This page follows a series of changes to an antibody Fv that binds a bacterial DUF86 domain-containing protein. All structures here are computed, and each shift in binding is a prediction, not a measurement. Each variant is built on the best design so far, called the baseline, and replaces it only if predicted affinity is higher. Residues are numbered sequentially along each chain, so the numbers may not match standard antibody schemes.

Target sequence: MSNRNDKLLLEDILEASSKILDYTVNMNLDSFFNDEKTKDAVARNFEIIGEASNRISESVKKKNQDIDWIRLRGFRNRIVHDYFGVDFTIVWSIIENNLEELNDKVKQILSNFK

Starting heavy and light chains: VH: QVQLQESGPGLVKPSETLSLTCTVSGGSVSSGFYFWGWIRQPPGKGLEWIGSIFNSRVTYYNPSLKSRVTISVDTSKNQFSLKMNSMTAADTAVYYCARTDELDDKSDGSDTISVILYWGQGTLVTVSS VL: QSALTQPPSVSGAPGQRVAISCTGSSAVDLGKNGVHWYQQLPRTAPKLLIYGNSNRPSGVPDRFSGSQSGTSASLVITGLQPEDEADYFCQSQDSSQRAYVFGTGTKVTVL

Predicted structure:
């Protein structure tokens, strides 16, 4: 895996997380829960985040241990393989409480890639 | 590495409310994507899941206990707590706090499995007059 | 009755093979929900032994193995050792009630 591959994967994570934040701006849980198009778009972008985080090299993961890389892969699990069934309250809580921090951390990693 | 420690009274009178606290160290209770849970074990018996909380706000409770259980988080103290109303002798048990983690699914290299991984030492709660 | 049933006890001599079954009711679909196994030594907290039917965490000996088929799962211990004397619990979930479910527990005795 080249440094270019890791950079492209991080850019995919940044783009996907930014799209989710943009699609859900001015929403609350009720409006999200009743918006099937937005739920589908959010689900697709979480799958992208999970797939890209799975493919990131171990060298990048070791250098950036303040990100829980296995938890990023767990985004896909929340959408595709849900042990409690699909629970959009969990999806919403991730958007509301966690996603902006991830977005910011990924921006910082990319700025150091140069 | 994360460590969990239960604290609270070891003796509770019938009909009173149990209040237990789990102190988290080596990690943060406000770290995202973890379920923080309570499990109990009556003496000589099996394990019973009581409930879990995700992101300080999404709670899941065992249906048989739901009417008398509340789980909450105190981010300023790095703790989460269990309250259980209307205690009876049948509620005498060792109470564990726990964290559910994501682990690699070795049979599907792109997937993860949510599993209860870290447990506290447990605290015995006896319900007696 | 628990939705996950295990035999109350099994025993074997050192070096032998023992197997512990975990049988789900129709409310707990082991094929879809997966099965986890915990070892509980006397007066200690449970410890994860097997997860997702057959995955072994780092540090768990390869003489412990798990499988799932139909409505049942199995934990197998080969080369039984005295330190394996413990209680063993399977765990899965009831997706319809969004609840974790533990098995009834099995005591392993090493003769």
């Amino acid at each position: 895996m080249s440094n270019r591959n890791d950079k492209l994967l991080l850019e995919d994570i940044l783009e996907a997380s930014s799209k989710i934040l943009d699609y859900t701006v001015n929403m609350n849980l009720d409006s999200f829960f009743n918006d099937e198009k937005t739920k589908d778009a959010v689900a697709r972008n979480f799958e992208i985040i999970g797939e890209a985080s799975n493919r990131i090299s171990e060298s990048v993961k070791k250098k950036n241990q303040d990100i829980d890389w296995i938890r990023l892969r767990g985004f896909r699990n929340r959408i595709v393989h849900d042990y409690f069934g699909v629970d959009f309250t969990i999806v919403w809580s991730i958007i509301e409480n966690n996603l902006e921090e991830l977005n910011d951390k990924v921006k910082q990693i990319l700025s150091n890639f140069k | 590495q994360v460590q969990l420690q239960e604290s609270g009274p070891g003796l509770v009178k019938p009909s009173e409310t149990l209040s237990l606290t789990c102190t988290v160290s080596g990690g943060s209770v406000s770290s995202g994507f973890y379920f923080w849970g309570w499990i109990r074990q009556p003496p000589g018996k099996g394990l019973e899941w009581i409930g879990s909380i995700f992101n300080s706000r999404v709670t899941y409770y065992n249906p048989s206990l739901k009417s008398r259980v509340t789980i909450s988080v105190d981010t300023s103290k790095n703790q989460f707590s269990l309250k259980m109303n209307s205690m009876t002798a049948a509620d005498t048990a060792v109470y564990y706090c726990a964290r559910t983690d994501e682990l690699d699914d070795k049979s599907d290299g792109s997937d993860t499995i949510s599993v209860i991984l870290y447990w506290g030492q447990g605290t015995l709660v006896t319900v007696s007059s | 009755q628990s939705a996950l049933t295990q035999p109350p006890s099994v025993s074997g001599a050192p070096g032998q093979r023992v197997a512990i079954s975990c049988t789900g009711s129709s409310a707990v679909d082991l094929g879809k929900n997966g099965v986890h196994w915990y070892q509980q030594l006397p007066r200690t907290a449970p410890k994860l032994l097997i997860y997702g039917n057959s995955n072994r965490p780092s540090g768990v000996p390869d003489r412990f193995s798990g499988s799932q088929s139909g409505t049942s799962a199995s934990l197998v211990i080969t080369g039984l050792q005295p330190e394996d004397e413990a209680d063993y619990f399977c765990q899965s979930q009831d997706s319809s009630q969004r609840a974790y479910v533990f098995g009834t527990g099995t005591k392993v005795t090493v003769l």

The starting design sits across two target helices, touching residues from Ile70 to Arg78 on one and from Thr89 to Asn98 on the other, plus nearby loop residues such as Asp68, Tyr83, Phe84 and Asp87. The site mixes greasy patches with many charges. Heavy Phe33, Phe35 and Phe54 cover the nonpolar parts around Phe75, Ile90 and Ile94. Heavy Arg57 pairs with target Glu96, heavy Glu102 with Arg78, and heavy Asp104 with Arg73. The light chain works at the loop edge, where Arg98 forms a salt bridge with target Asp87 and Tyr100 stacks against Phe84.

The first variant combines heavy R57D, E102D and S110D with light G34Y. Predicted affinity is higher, and this becomes the baseline. Heavy Glu102 pairs with target Arg78; Asp102 keeps that salt bridge and adds a hydrogen bond to Asn77. Heavy Arg57 gives up its salt bridge with Glu96, and Asp57 bonds to Ser93 and Asn97 instead, though it sits near Glu96 with the same charge. Asp110 gains a backbone hydrogen bond to Arg76, while light Tyr34 makes no steady contact. The acids probably suit the arginines here, but the four changes can't be separated.

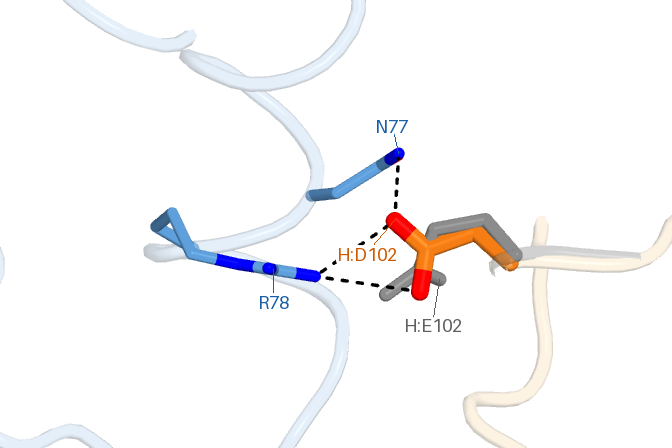
Heavy E102D beside target Asn77 and Arg78, with the old side chain gray, the new one orange and the target blue. Each close-up shows one of several predicted models, with close polar atoms joined by dashes; only those that persist from model to model count as bonds in the text.

Next come heavy G32R and V58I. Predicted affinity decreases sharply. Gly32 makes a backbone hydrogen bond to target Asp68; Arg32 loses it and lies against Asn97 and Asn98. Ile58 still covers Thr89 and Ile90, as Val58 does. Heavy Asn55 and Asp57 each lose a hydrogen bond nearby, so the bulk at position 32 may disturb its surroundings.

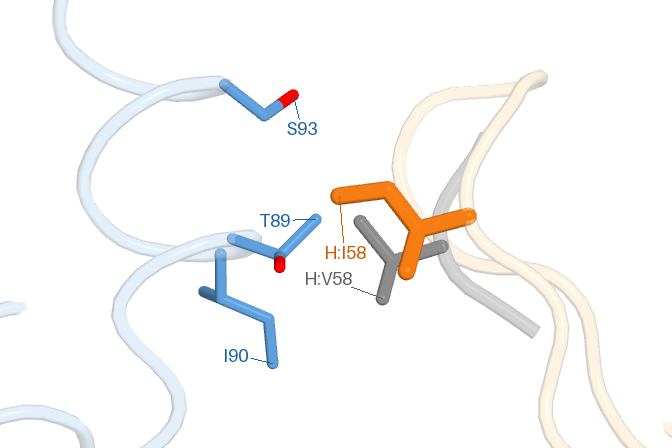
Heavy V58I near target Thr89, Ile90 and Ser93.

Heavy F33I is paired with heavy Y60V, and predicted affinity is lower. Phe33 reaches Arg71, Gly74, Phe75, Ile94 and Asn98, whereas Ile33 holds only Arg71 and Phe75. Tyr60 bonds to target Asp87 and covers Phe84 and Ile90; Val60 has no steady contact. Both changes remove contact, and valine cannot hydrogen bond through its side chain, so either could contribute.

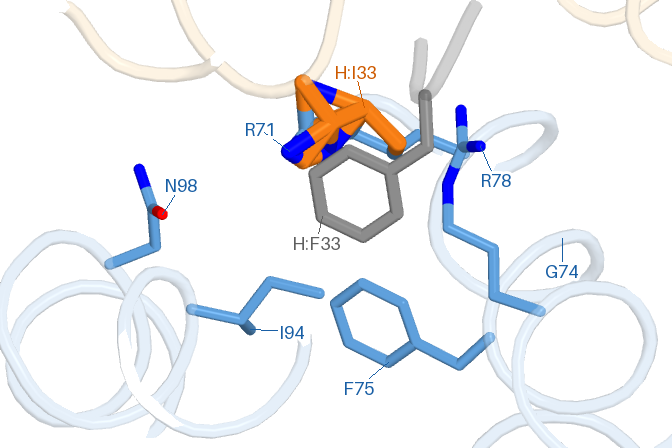
Heavy F33I near target Arg71, Gly74, Phe75, Arg78, Ile94 and Asn98.

V58I returns in the heavy chain, this time with heavy T100I. Predicted affinity decreases again. Ile58 keeps Thr89 and Ile90 and adds Ser93, while residue 100 rests on target Tyr83 before and after. The contacts don't explain the drop.

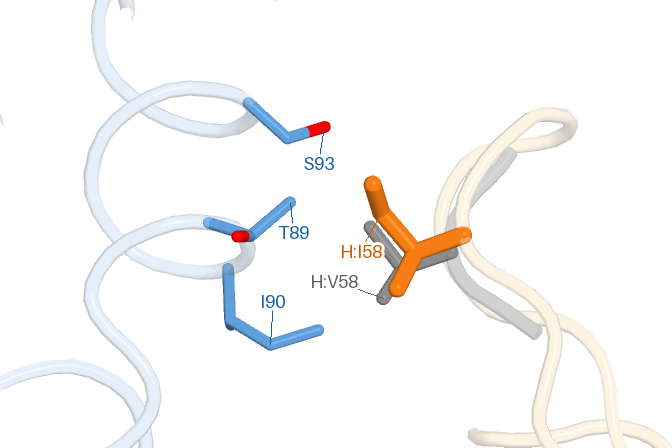
Heavy V58I near target Thr89, Ile90 and Ser93, in the variant that also carries T100I.

The following variant joins heavy G32D to heavy D111S, with lower predicted affinity. Asp32 loses the backbone hydrogen bond to target Asp68 and gains nothing steady. Asp111 lies against His81, which the smaller Ser111 only grazes. Each site gives up a contact, and the pairing hides which matters more.

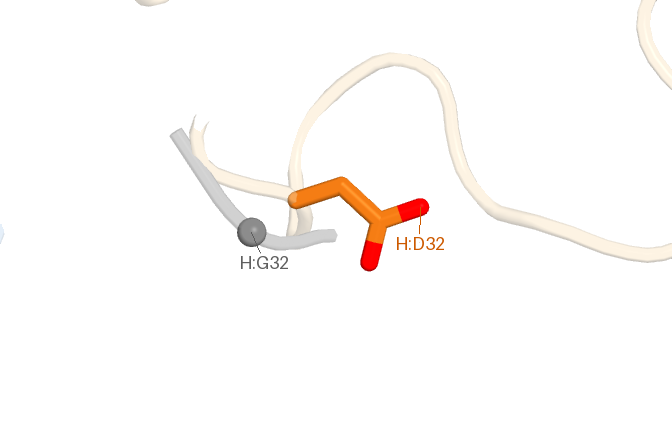
Heavy G32D, with no target residue close enough to be drawn.

Heavy S30Y, G32Y and T112S are combined with light Y100F. Predicted affinity is lower. Ser30 and Gly32 make backbone hydrogen bonds to target Arg71 and Asp68, and both are lost; Tyr32 covers Arg71 instead, while Tyr30 finds little beyond a light touch on Asn97. Ser112 keeps the bond to Asn77 but not the backbone one to His81. Light Phe100 still covers Tyr83 and Phe84. The two added tyrosines may simply be too bulky for this loop.

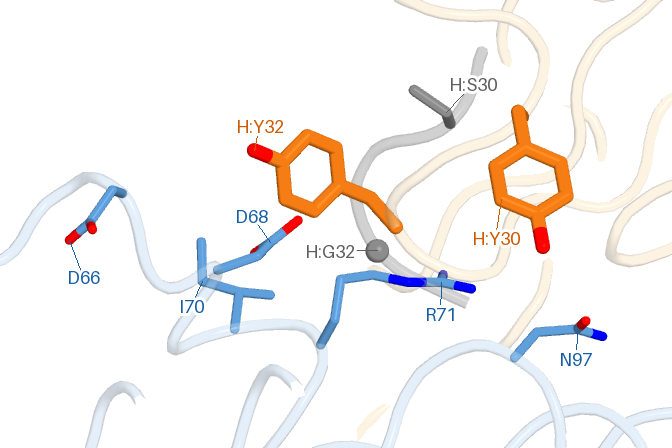
Heavy S30Y and G32Y near target Asp66, Asp68, Ile70, Arg71 and Asn97.

With heavy N55Q and V58A, predicted affinity is much lower. Gln55 preserves the hydrogen bonds Asn55 makes to target Ser93 and Asn98. Val58 covers Thr89 and Ile90, but Ala58 hardly reaches them. The likelier loss is therefore at 58, where alanine offers less nonpolar surface, although N55Q is not tested alone.

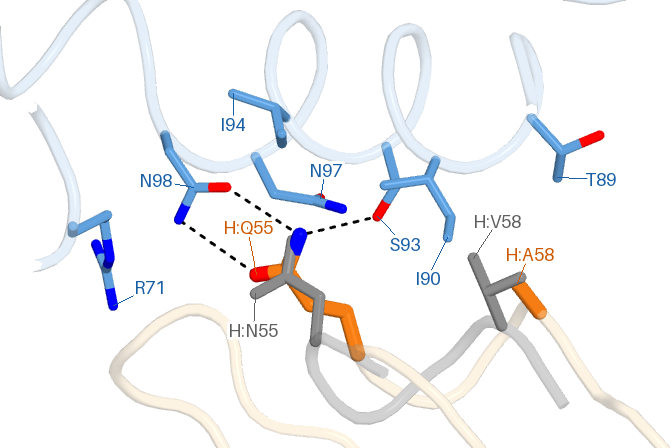
Heavy N55Q and V58A near target Arg71, Thr89, Ile90, Ser93, Ile94, Asn97 and Asn98.

Heavy G32Q and F35M now join light Q93N and R98Y, and predicted affinity drops steeply. Gln32 trades the bond to target Asp68 for contacts with Asn98 and Glu101. Phe35 covers Tyr83 and Ile90, while Met35 holds neither. Light Asn93 stays on Phe84 as Gln93 does. Light Tyr98 still covers Phe84 and Asp87 but, being uncharged, cannot keep arginine's salt bridge with Asp87. Several losses overlap, so none can be singled out.

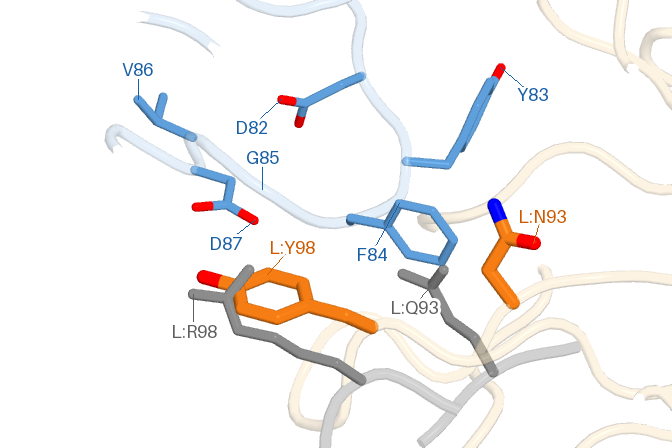
Light R98Y and Q93N near target Asp82, Tyr83, Phe84, Gly85, Val86 and Asp87.

Heavy F33L comes with light S95A. Predicted affinity decreases. Leu33 holds target Arg71 and Phe75 but loses Gly74, Ile94, Asn98 and the backbone hydrogen bond to Arg78. Light Ser95 only grazes Phe84, and Ala95 has no steady contact. The smaller, non-aromatic side chain at 33 is the more likely cause.

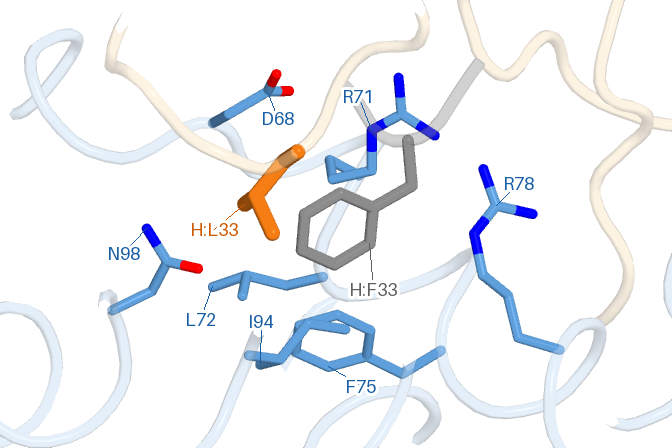
Heavy F33L near target Asp68, Arg71, Leu72, Phe75, Arg78, Ile94 and Asn98.

Heavy D110G and S114R are made together with light S95N and Y100F, and predicted affinity is lower. Arg114 forms a salt bridge with target Asp82 but puts its positive charge close to Arg78, a likely cost. Gly110 loses the backbone hydrogen bond to Arg76, and light Phe100 loses its cover on Tyr83 and Phe84. Light residue 95 makes only slight contact either way.

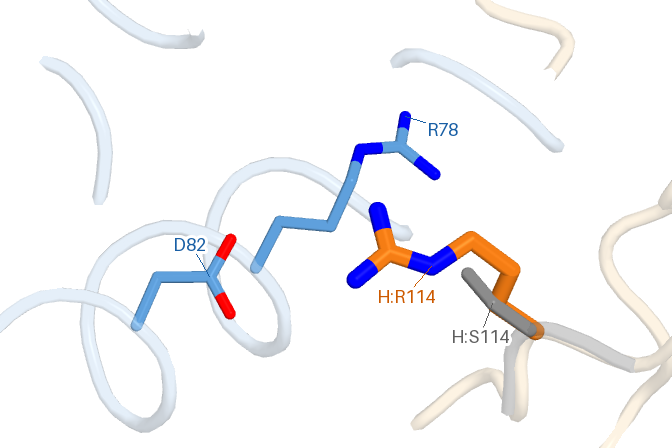
Heavy S114R near target Arg78 and Asp82.

In the next variant, heavy S30G, F33Y and F54L accompany light Y100M. Predicted affinity falls a long way. Gly30 keeps the backbone bond to target Arg71. Tyr33 shifts to Ile70 and Gly74, giving up Phe75 and Ile94, so a polar hydroxyl may not suit this greasy spot. Leu54 holds Ile90 but not Arg78 or Ile94, and light Met100 keeps Tyr83 but not Phe84. The salt bridge between heavy Asp104 and target Arg73 also goes.

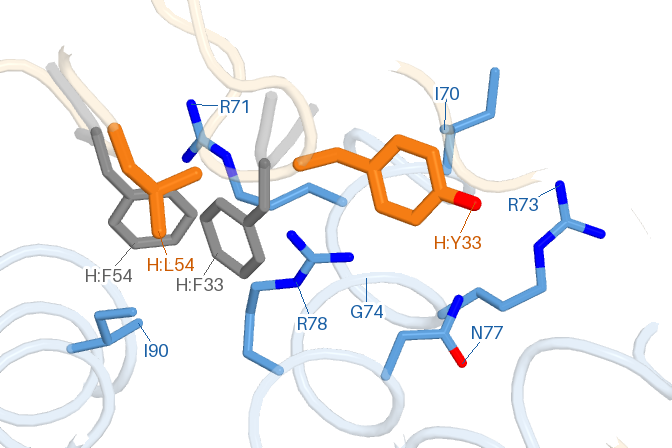
Heavy F33Y and F54L near target Ile70, Arg71, Arg73, Gly74, Asn77, Arg78 and Ile90.

Heavy F33I and F54W are tried with light Q93L and R98K, and again predicted affinity is far lower. Trp54 keeps every contact of Phe54 and adds target Phe75, so its own contacts offer no reason for the fall. Ile33 loses Phe75, Ile94 and Asn98. Light Lys98 retains the salt bridge with Asp87 but no longer covers Phe84, while Leu93 stays on that residue. Light Tyr100 also comes away from Tyr83 and Phe84.

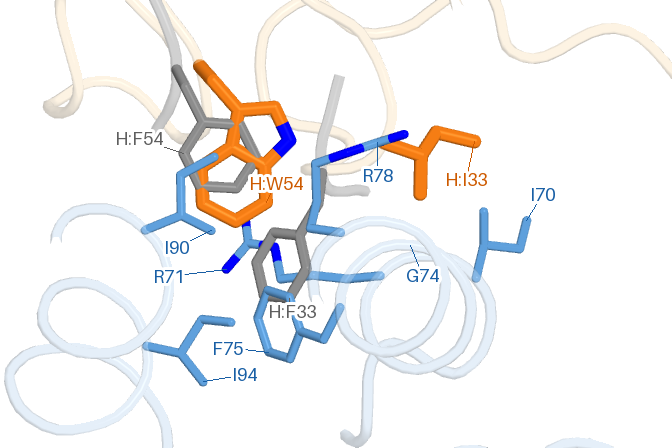
Heavy F33I and F54W near target Ile70, Arg71, Gly74, Phe75, Arg78, Ile90 and Ile94.

Two heavy changes follow, F54I and S114L. Predicted affinity is much higher, and this variant becomes the baseline. Ile54 touches only target Ile90, where Phe54 also reaches Arg78 and Ile94. Phe33 now covers Arg78 and Ile90 as well, and Phe35 gains Arg78. Ser114 only grazes Arg78, whereas Leu114 lies firmly against it. The smaller residue at 54 may leave room for its aromatic neighbors, but the two changes share the credit.

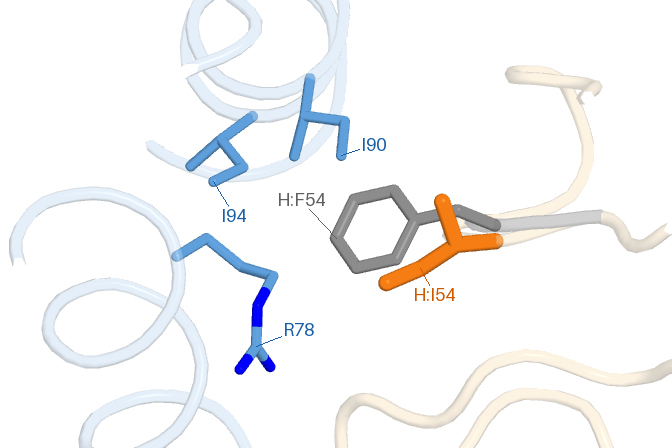
Heavy F54I near target Arg78, Ile90 and Ile94.

Heavy F33L is retried on this baseline, with light Y34H. Predicted affinity decreases strongly. Leu33 loses target Phe75, Arg78, Ile90 and Ile94. Light Tyr34, which in this baseline bonds to and covers Tyr83, becomes a histidine with no steady contact. Both changes give up aromatic contact, and their effects can't be divided.

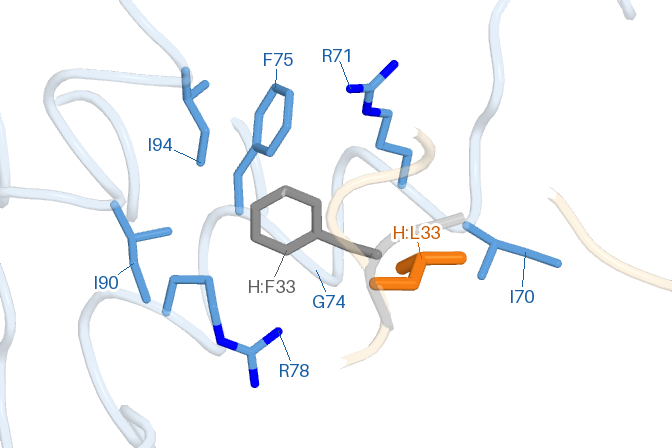
Heavy F33L near target Ile70, Arg71, Gly74, Phe75, Arg78, Ile90 and Ile94.

Heavy F33M, D102N and T112E are combined with light R98Y, and predicted affinity is far lower. The model settles on no reliable placement for this variant, so its new contacts can't be read. What is at stake is clear from the baseline: Asp102 and light Arg98 form salt bridges with target Arg78 and Asp87, and neither neutral replacement can carry that charge.

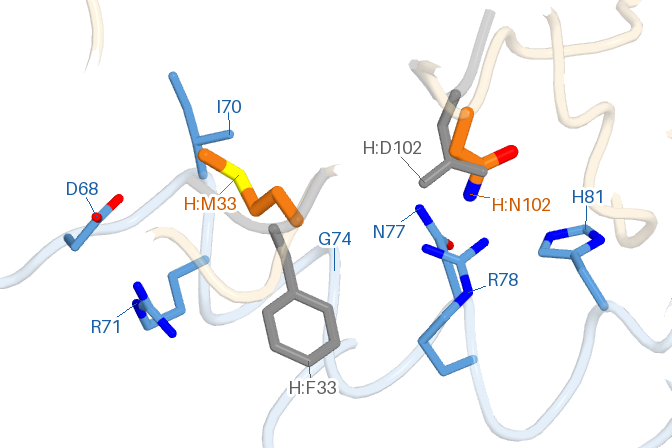
Heavy F33M and D102N placed on the earlier design's pose, near target Asp68, Ile70, Arg71, Gly74, Asn77, Arg78 and His81.

For heavy G32F with light Y34M, predicted affinity is much lower. Phe32 replaces backbone hydrogen bonds to target Asp68 and Arg71 with packing on Leu72, Ile94 and Asn98, and the whole pose shifts. Light Met34 loses Tyr83. A large side chain at 32 probably forces the loop to move, though the light-chain change may add to the loss.

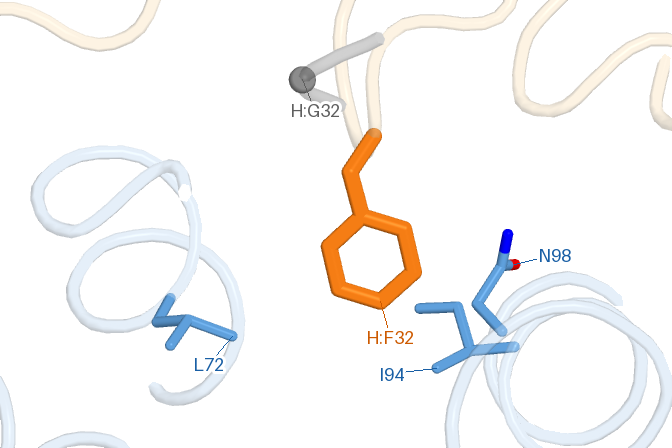
Heavy G32F near target Leu72, Ile94 and Asn98.

Heavy S30R and L114V are joined by light Q93L and A99I. Predicted affinity is about the same, so the baseline stays. Arg30 keeps the backbone bond to target Arg71. Val114, shorter than leucine, only grazes Arg78, and light Leu93 moves from Tyr83 to Phe84. Light Lys32 and Asn33 gain backbone bonds to Tyr83, which may offset the weaker contact at 114.

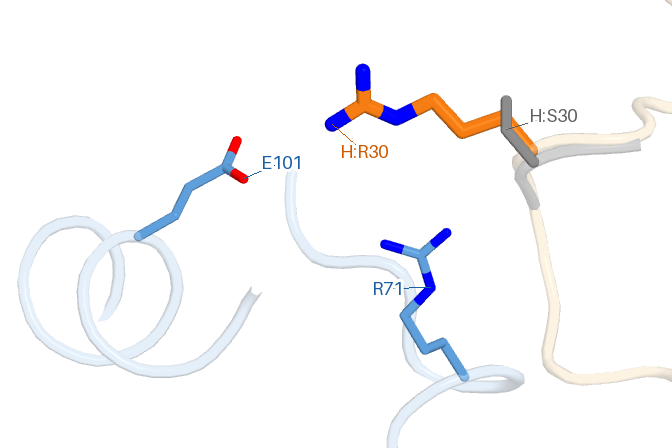
Heavy S30R near target Arg71 and Glu101.

The best design overall is therefore the one with heavy F54I and S114L added to the first variant's four changes. Its predicted affinity is much higher than the starting design's.

Final heavy and light chains: VH: QVQLQESGPGLVKPSETLSLTCTVSGGSVSSGFYFWGWIRQPPGKGLEWIGSIINSDVTYYNPSLKSRVTISVDTSKNQFSLKMNSMTAADTAVYYCARTDDLDDKSDGDDTILVILYWGQGTLVTVSS VL: QSALTQPPSVSGAPGQRVAISCTGSSAVDLGKNYVHWYQQLPRTAPKLLIYGNSNRPSGVPDRFSGSQSGTSASLVITGLQPEDEADYFCQSQDSSQRAYVFGTGTKVTVL

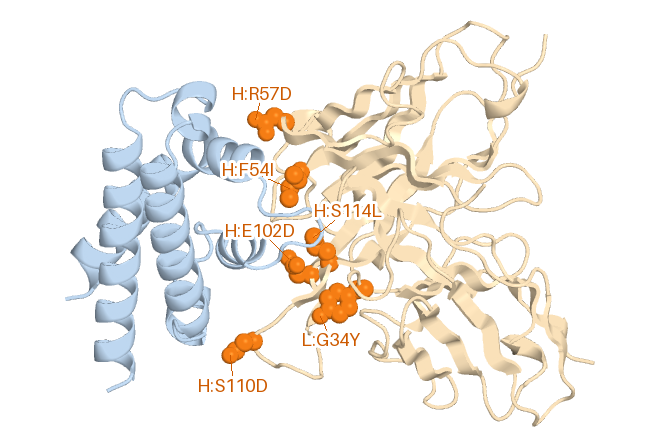
The whole final complex, target pale blue and binder pale orange, with side chains that differ from the start as orange spheres.

For this target, the predictions favor a greasy, aromatic center ringed by well-placed charges. Heavy position 33 calls for phenylalanine: isoleucine, leucine, tyrosine and methionine all come with lower predicted affinity, though never alone. Phe35 beside it also looks worth keeping. Heavy 54 seems to do best with isoleucine, while leucine and tryptophan appear only in poor combinations. Val58 is best left alone, since both alanine and isoleucine accompany losses.

Heavy position 32 should stay glycine. Charged, polar and aromatic replacements all lose the backbone bond to target Asp68, always alongside other changes. Heavy Tyr60 is worth keeping for its hold on Asp87 and Ile90.

Charge should answer charge. An acid at heavy 102 suits target Arg78, and arginine at light 98 suits Asp87 while also covering Phe84. At heavy 114, a nonpolar side chain lying on Arg78 is favored, and a positive one is best avoided. Light position 34 favors tyrosine against target Tyr83. Heavy 30 and light 93 look more tolerant, but with so many changes made together, these remain leanings rather than rules.